User: How can a nanobody grip a mostly helical surface where greasy leucines lie among charged and polar side chains? The target is an FCD domain-containing protein from Jiangella.

Target sequence: MSTPDALPHPLGTLFADILAARAERRRQAAQKVFDPGAQGAALRESLRALEAYAEALERRRWPVPRQIQQDIRLHRALCQVLRH

Starting nanobody, numbered sequentially along its chain: QVKLEESGGGLVQAGGSLRLSCAASGRTLSLDDVGWFRQTPGKERELVAAILWGGRSIHYADSVKGRFTISRDNAKSTVYLQMNSLKPEDTAVYYCAAIFGDLDGSYWGPGTQVTVSS

Predicted structure:
């Protein structure tokens, strides 16, 4: 198994997707004009990235960090509200 | 370490009011996305109210619309839930949860009990 001290290539990419989604959410929050569609899309993308990372850890039988679990729980709840 | 902590819970008569506070401690934090949730024994936590995008987007559960108001005090890094016209059905443990913009993580508070007597 080639899992370096840094995240392996696929896990590193998935974690970078989380960071990119967070950056996009911050960019949307800084806009002068409120766009609820863009807000919802950014939150859904954050959730997608978090879940993909957690699934990759689970496939390797590695524990999902508590912070990631709590992030997923909160993002799911907020995404559910914004669907209406 | 960063913590969220709820306060303001307690016992109140039906028709009364309570104001819950959710404060971040441990460092100066941006509370860009905050939700209030509640849970009764045997049920899943349900979203009660959310204030998103640093206060620019506000959402409520249908069961509390018109009675509860979520608001934010940037100077105190605190989010409030004003609960008016309380009903026995509002009895629950109330939790706040936040996504911190500068940390990009999320935290849940330990919860505060609200009990509404008839």
């Amino acid at each position: 198994m080639s899992t370096p001290d840094a995240l392996p290539h696929p896990l590193g990419t998935l974690f970078a997707d989380i960071l990119a989604a967070r950056a996009e959410r911050r960019r949307q929050a800084a806009q002068k004009v409120f766009d609820p569609g863009a807000q919802g899309a950014a939150l859904r993308e954050s959730l997608r990235a978090l879940e993909a990372y957690a699934e990759a850890l689970e496939r390797r039988r590695w524990p999902v960090p508590r912070q990631i679990q709590q992030d997923i729980r909160l993002h799911r709840a907020l995404c559910q509200v914004l669907r209406h | 370490q960063v913590k969220l902590e709820e306060s303001g819970g307690g016992l109140v008569q039906a028709g009364g009011s309570l104001r819950l506070s959710c404060a971040a401690s441990g460092r100066t934090l941006s509370l860009d996305d905050v939700g209030w949730f509640r849970q009764t024994p045997g049920k899943e936590r349900e979203l009660v109210a959310a204030i998103l995008w640093g206060g620019r987007s506000i959402h409520y559960a249908d069961s509390v619309k018109g009675r509860f108001t979520i608001s934010r005090d940037n100077a105190k890094s605190t989010v409030y839930l004003q609960m008016n016209s309380l009903k026995p059905e509002d009895t629950a443990v109330y939790y706040c949860a936040a996504i911190f913009g500068d940390l990009d993580g999320s935290y849940w508070g330990p919860g505060t009990q609200v009990t509404v007597s008839s």

Expert: It has to cover nonpolar patches while finding partners for the polar groups it buries. All structures and outcomes here are computed, not measured. The starting design has no reliable pose, so its contacts are unknown.

User: In the binder's CDR3 loop, what's the effect of L to E at position 103, G to A at 105 and S to M at 106?

Expert: Negative, by prediction. The variant also lacks a reliable pose, so contacts offer no explanation.

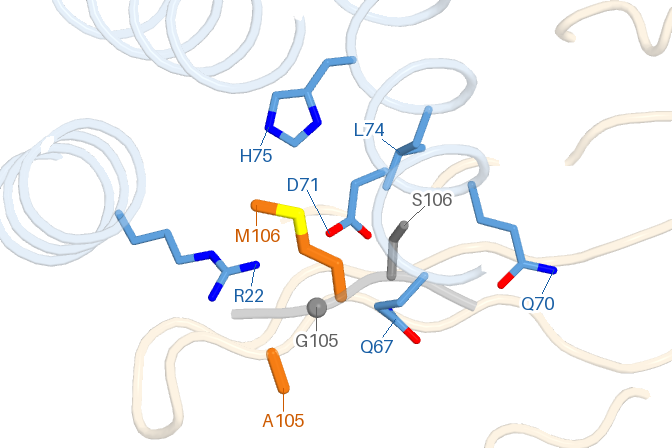
Binder mutations S to M at 106 and G to A at 105 (old side chains gray, new orange), with target Q67, D71 and L74 in blue. Each close-up shows one of several predicted models, with close polar atoms joined by dashes; the text goes by what most predictions agree on, which may be fewer bonds.

User: Do I to V at position 99 and G to A at 105 leave affinity intact?

Expert: Yes, predicted affinity is about the same. The placement remains uncertain, and the starting design stays.

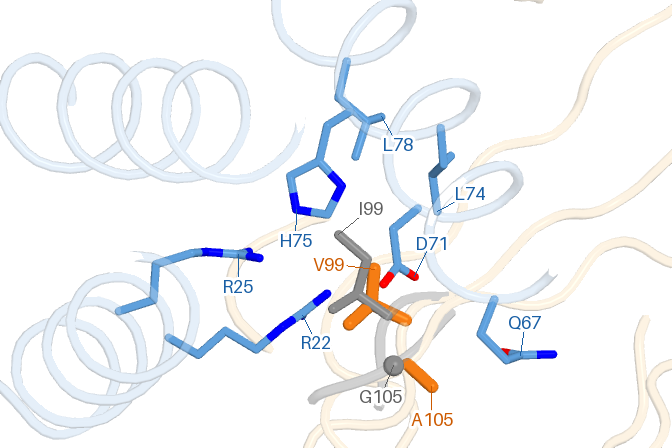
I to V at 99 and G to A at 105, with target R25, L74 and H75.

User: Would W to Y at position 53 and R to K at 56, in CDR2, plus D to P at 104 leave binding unaffected?

Expert: Essentially yes, as modelled, so none is kept. A pose does emerge, with Y53 against target F34 and Q39, K56 against F34, and P104 against R22.

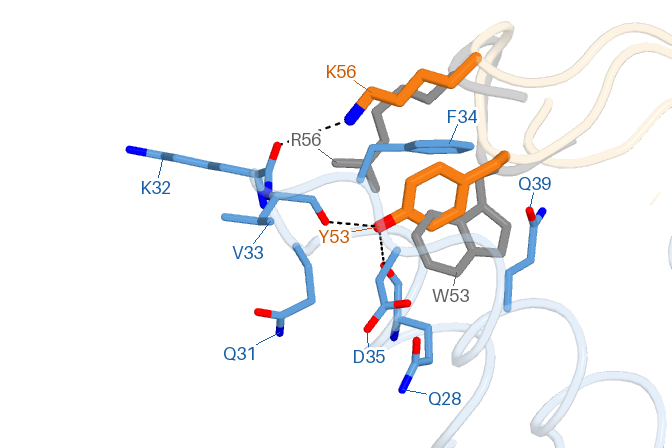
W to Y at 53 and R to K at 56, with target F34 and Q39.

User: With D to G at position 104 and G to R at 105, does the binder hold on differently?

Expert: Yes, it is predicted to hold far better, making this the best design so far. G104 grazes target R22, and R105 hydrogen-bonds to target Q67. Glycine's flexibility may help the loop settle while arginine reaches a polar partner, but their contributions can't be separated.

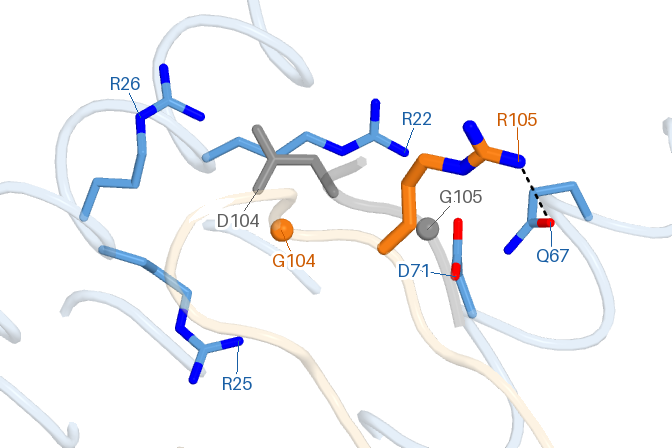
D to G at 104 and G to R at 105, with target R22 and Q67.

User: Binder L103 now brushes target R22 and R26, while S106 hydrogen-bonds with target Q67, Q70 and D71. What's the effect of L to V at position 103 and S to N at 106?

Expert: Strongly negative in the prediction, with no trustworthy pose left. Asparagine may be too large for serine's niche, though valine could share the blame.

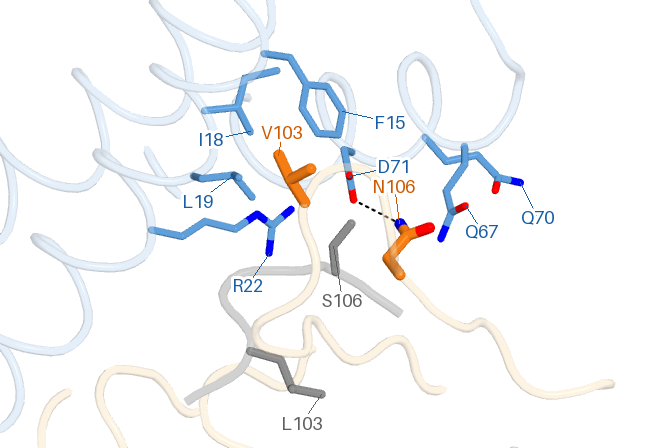
L to V at 103 and S to N at 106, with target R22, Q67 and D71.

User: Binder G101 skims target R26. Does G to E at position 101 preserve affinity?

Expert: No, predicted affinity drops, although E101 forms a salt bridge with target R25 and touches A29. Perhaps losing glycine's backbone freedom costs more than the bridge repays.

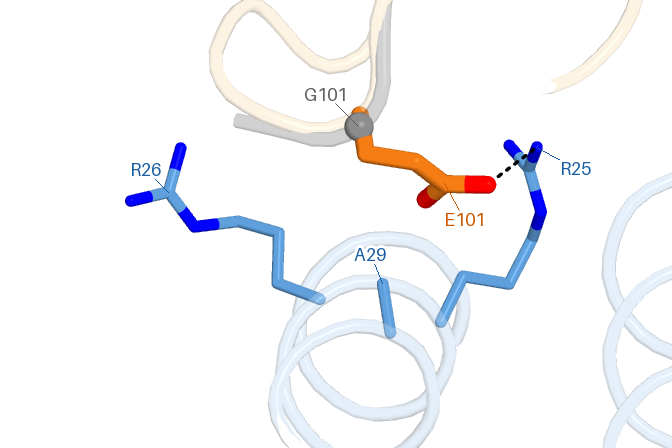
G to E at 101, with target R25, R26 and A29.

User: In CDR2, H59 rests on target V81. Is binding unaffected by H to F at position 59?

Expert: No, it is expected to fall. F59 rests on the same valine, so the greasier ring finds no new partner, and the contacts don't explain the loss.

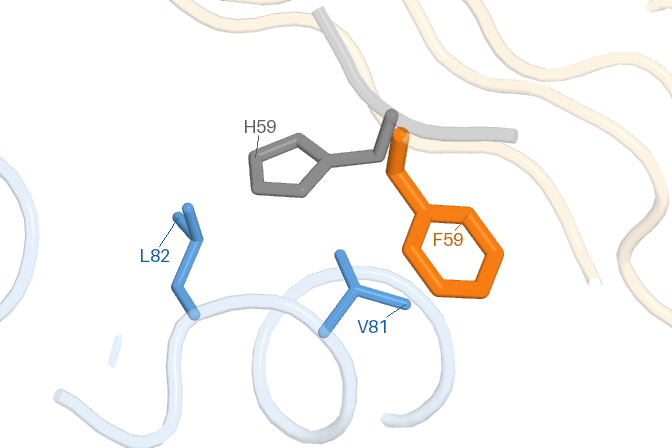
H to F at 59, with target V81 and L82.

User: Binder W53 lies against target F34, P36, Q39 and L82, S57 has no steady partner, and L103 makes only glancing contact. Do W to R at position 53, S to L at 57 and L to E at 103 change the hold?

Expert: Yes, the modelled hold weakens. R53 hydrogen-bonds to the target backbone at Q28 and Q31 but gives up P36 and L82, while L57 and E103 hardly reach the target. Losing tryptophan's broad nonpolar face may contribute.

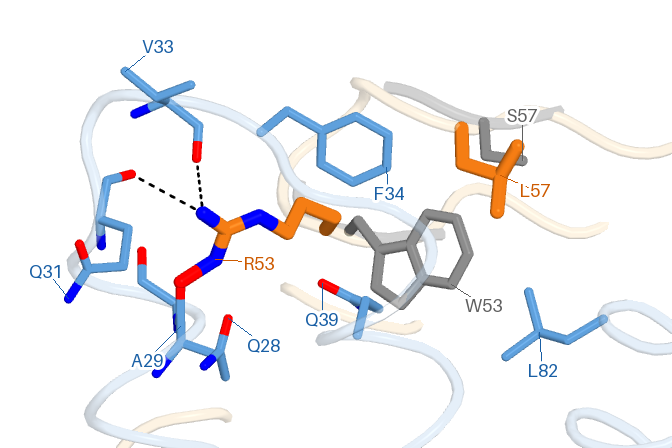
W to R at 53 and S to L at 57, with target Q28, Q31, F34 and L82.

User: Binder R56 leans on target F34, G101 is near R26, and S106 bonds to D71. What's the effect of R to F at position 56, G to D at 101 and S to D at 106?

Expert: Predicted binding is far worse, and the pose becomes uncertain. Repulsion between binder D106 and target D71 is plausible, though no mutation is isolated.

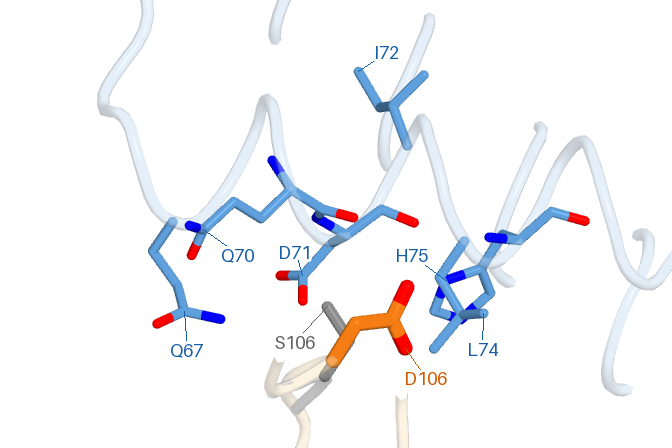
S to D at 106, overlaid on the earlier design's pose, with target Q67, Q70 and D71.

User: Binder I99 contacts target R25, L74 and H75, and R105 bonds to Q67. Does affinity survive I to L at position 99 and R to L at 105 intact?

Expert: No, computed affinity declines. L99 loses target L74, and L105 touches Q67 without the hydrogen bond. Either loss could matter.

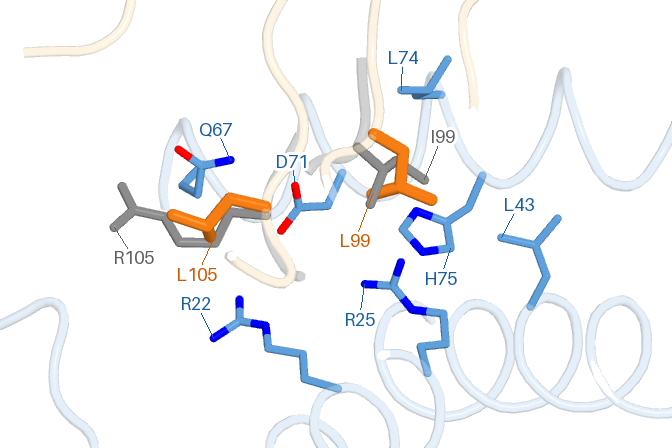
I to L at 99 and R to L at 105, with target Q67, L74 and H75.

User: Binder A50, in CDR2, just reaches target L78, while G101 and L103 skim R26. Would A to W at position 50, G to E at 101 and L to W at 103 leave binding unchanged?

Expert: No, it is predicted to drop. W50 covers target L74 and L78, E101 pairs with R25, and W103 grazes R22. However, binder L52 loses target L78 and binder I99 loses H75, suggesting that added bulk displaces existing packing.

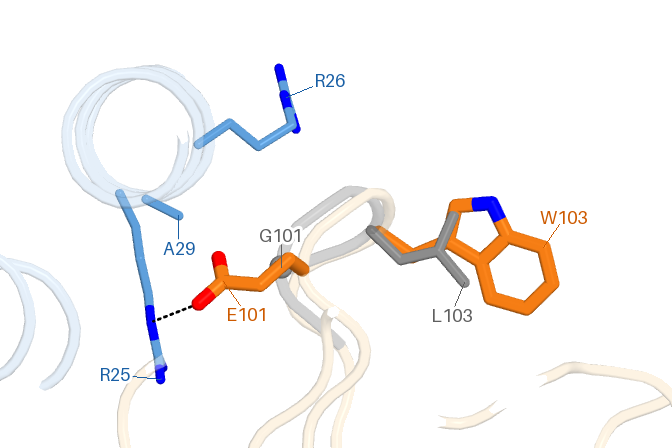
G to E at 101 and L to W at 103, with target R25, R26 and A29.

User: In CDR3, A98 lightly touches target L74. Does A to N at position 98 alter the grip?

Expert: Yes, it loosens in the model. N98 still only grazes L74, but contacts shift elsewhere: binder W53 trades target P36 and L82 for Q28, and binder W108 loses Q70. The larger polar side chain may nudge the whole binder.

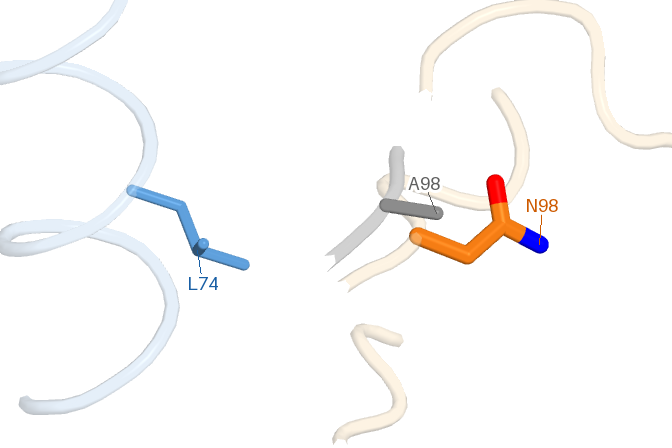
A to N at 98, with target L74.

User: In CDR1, D32 brushes target A29, while R105 has its bond to Q67. What do D to S at position 32 and R to F at 105 do?

Expert: They lower predicted binding. S32 has no lasting contact, and F105 lies against target R22 and Q67. Its ring cannot replace arginine's hydrogen bond, which may be part of the cost.

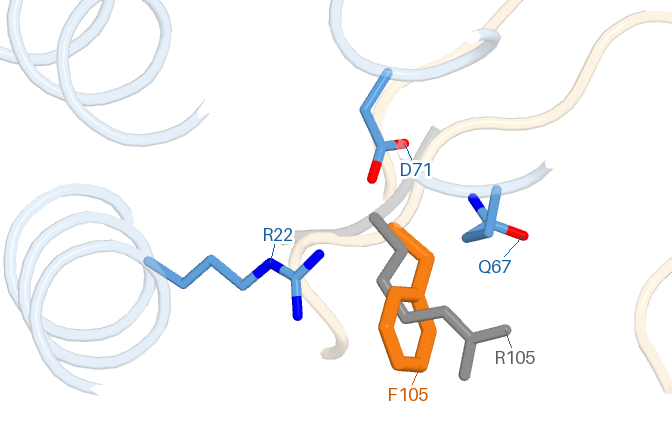
R to F at 105, with target R22, Q67 and D71.

User: Does I to V at position 99 alone, beside target R25, L74 and H75, leave affinity intact?

Expert: No, modelled affinity drops. V99 keeps only L74, so isoleucine's extra carbon seems to supply useful reach. The earlier neutral variant containing valine had no reliable pose to disturb.

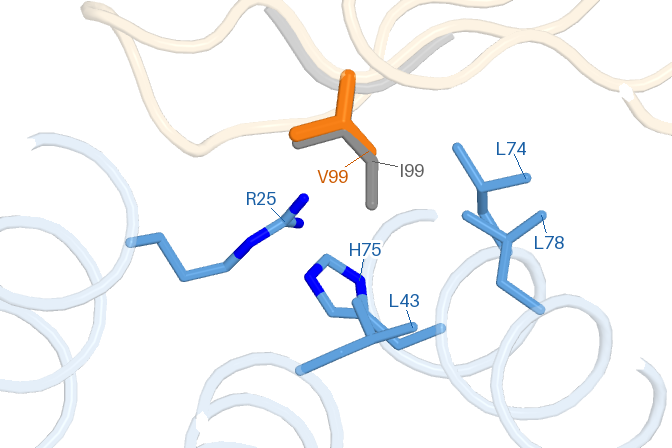
I to V at 99, with target R25, L74 and H75.

User: Binder L52 sits on target L78 and L82, W53 covers the F34 patch, and S57 lacks a partner. Is binding unaffected by L to F at position 52, W to R at 53 and S to L at 57?

Expert: No, predicted binding rises greatly, and this becomes the best design so far. F52 spans target L78, V81 and L82, R53 bonds to the Q28 backbone, and L57 meets L82. Binder D32 also gains a salt bridge to target R25. R53 and L57 fared worse earlier alongside E103, so F52's wider nonpolar coverage may be what makes this combination work.

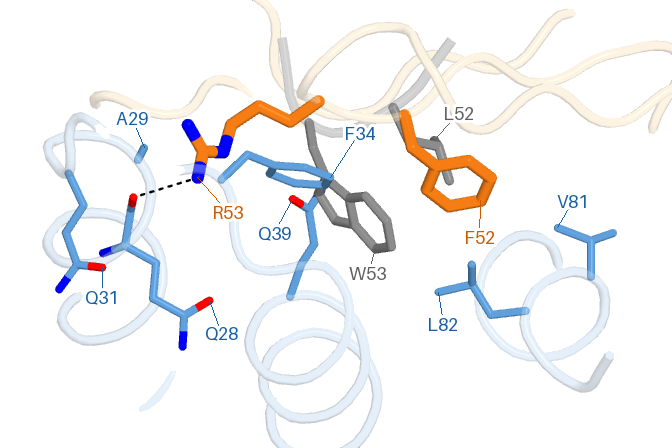
L to F at 52 and W to R at 53, with target Q28, F34, V81 and L82.

User: The backbone of binder L103 now hydrogen-bonds to target R26. Does L to E at position 103 change the hold?

Expert: Yes, it is predicted to hold better, and the mutation is kept. E103 only grazes target R22 and R26, while binder R53 gains target Q39 and binder R56 regains F34. Loose attraction to the two target arginines may help, but both earlier variants containing E103 did worse, so other mutations may mask or remove the benefit.

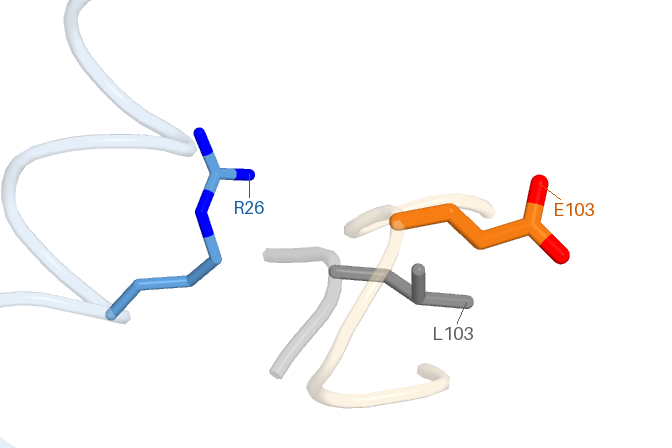
L to E at 103, with target R26.

User: In CDR1, D33 now forms a salt bridge with target R25. What's the effect of D to P at position 33?

Expert: Negative, as computed. P33 contacts target L43 and L78, but neither it nor binder D32 now pairs with R25. The new packing apparently cannot repay those lost charge pairs.

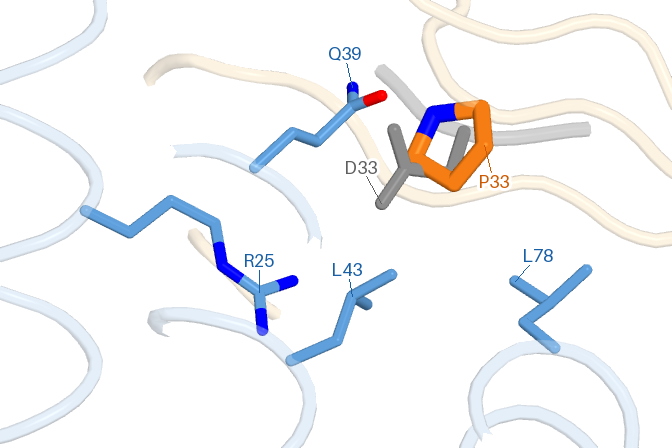
D to P at 33, with target R25, L43 and L78.

User: Which design is best overall?

Expert: The one carrying F52, R53, L57, E103, G104 and R105. It has a confidently modelled interface and is predicted to bind far better than the start.

Its sequence: QVKLEESGGGLVQAGGSLRLSCAASGRTLSLDDVGWFRQTPGKERELVAAIFRGGRLIHYADSVKGRFTISRDNAKSTVYLQMNSLKPEDTAVYYCAAIFGDEGRSYWGPGTQVTVSS

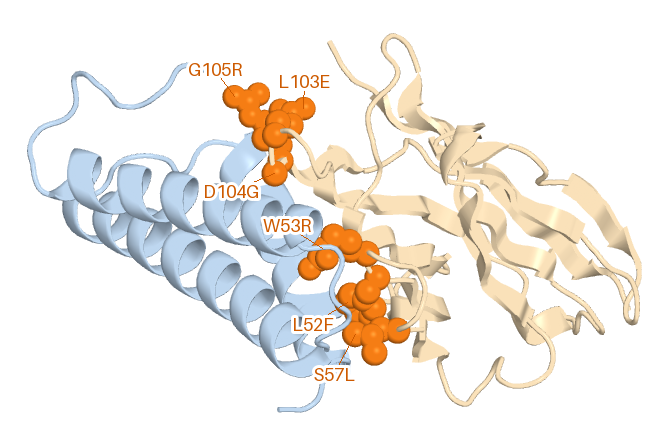
The final complex, with the target pale blue, the binder pale orange and side chains that differ from the start as orange spheres.

User: What does this target want from a binder?

Expert: The predictions favor nonpolar cover along the target's stretch from L74 to L82. In the binder, that means an aromatic ring at 52 and isoleucine at 99, supported by framework F37, L47 and W108. Binder R53, R56 and L57 cover the neighboring patch around target F34 and Q39.

On the polar side, they favor a small serine at binder position 106, bonding to target Q67 and D71, preceded by G104 and R105 as a pair, although R105 ends up resting on Q67 without its hydrogen bond. Acidic residues suit the target's arginines in specific places: binder D32 and D33 against R25, and E103 near R22 and R26.

The predictions argue against acids at binder position 101, asparagine at 98, phenylalanine at 59, proline at 33 and a shorter side chain at 99. Variants that enlarge 50 or 106 also fare worse, though always alongside other mutations. A new contact seems to help little when it unsettles those already in place.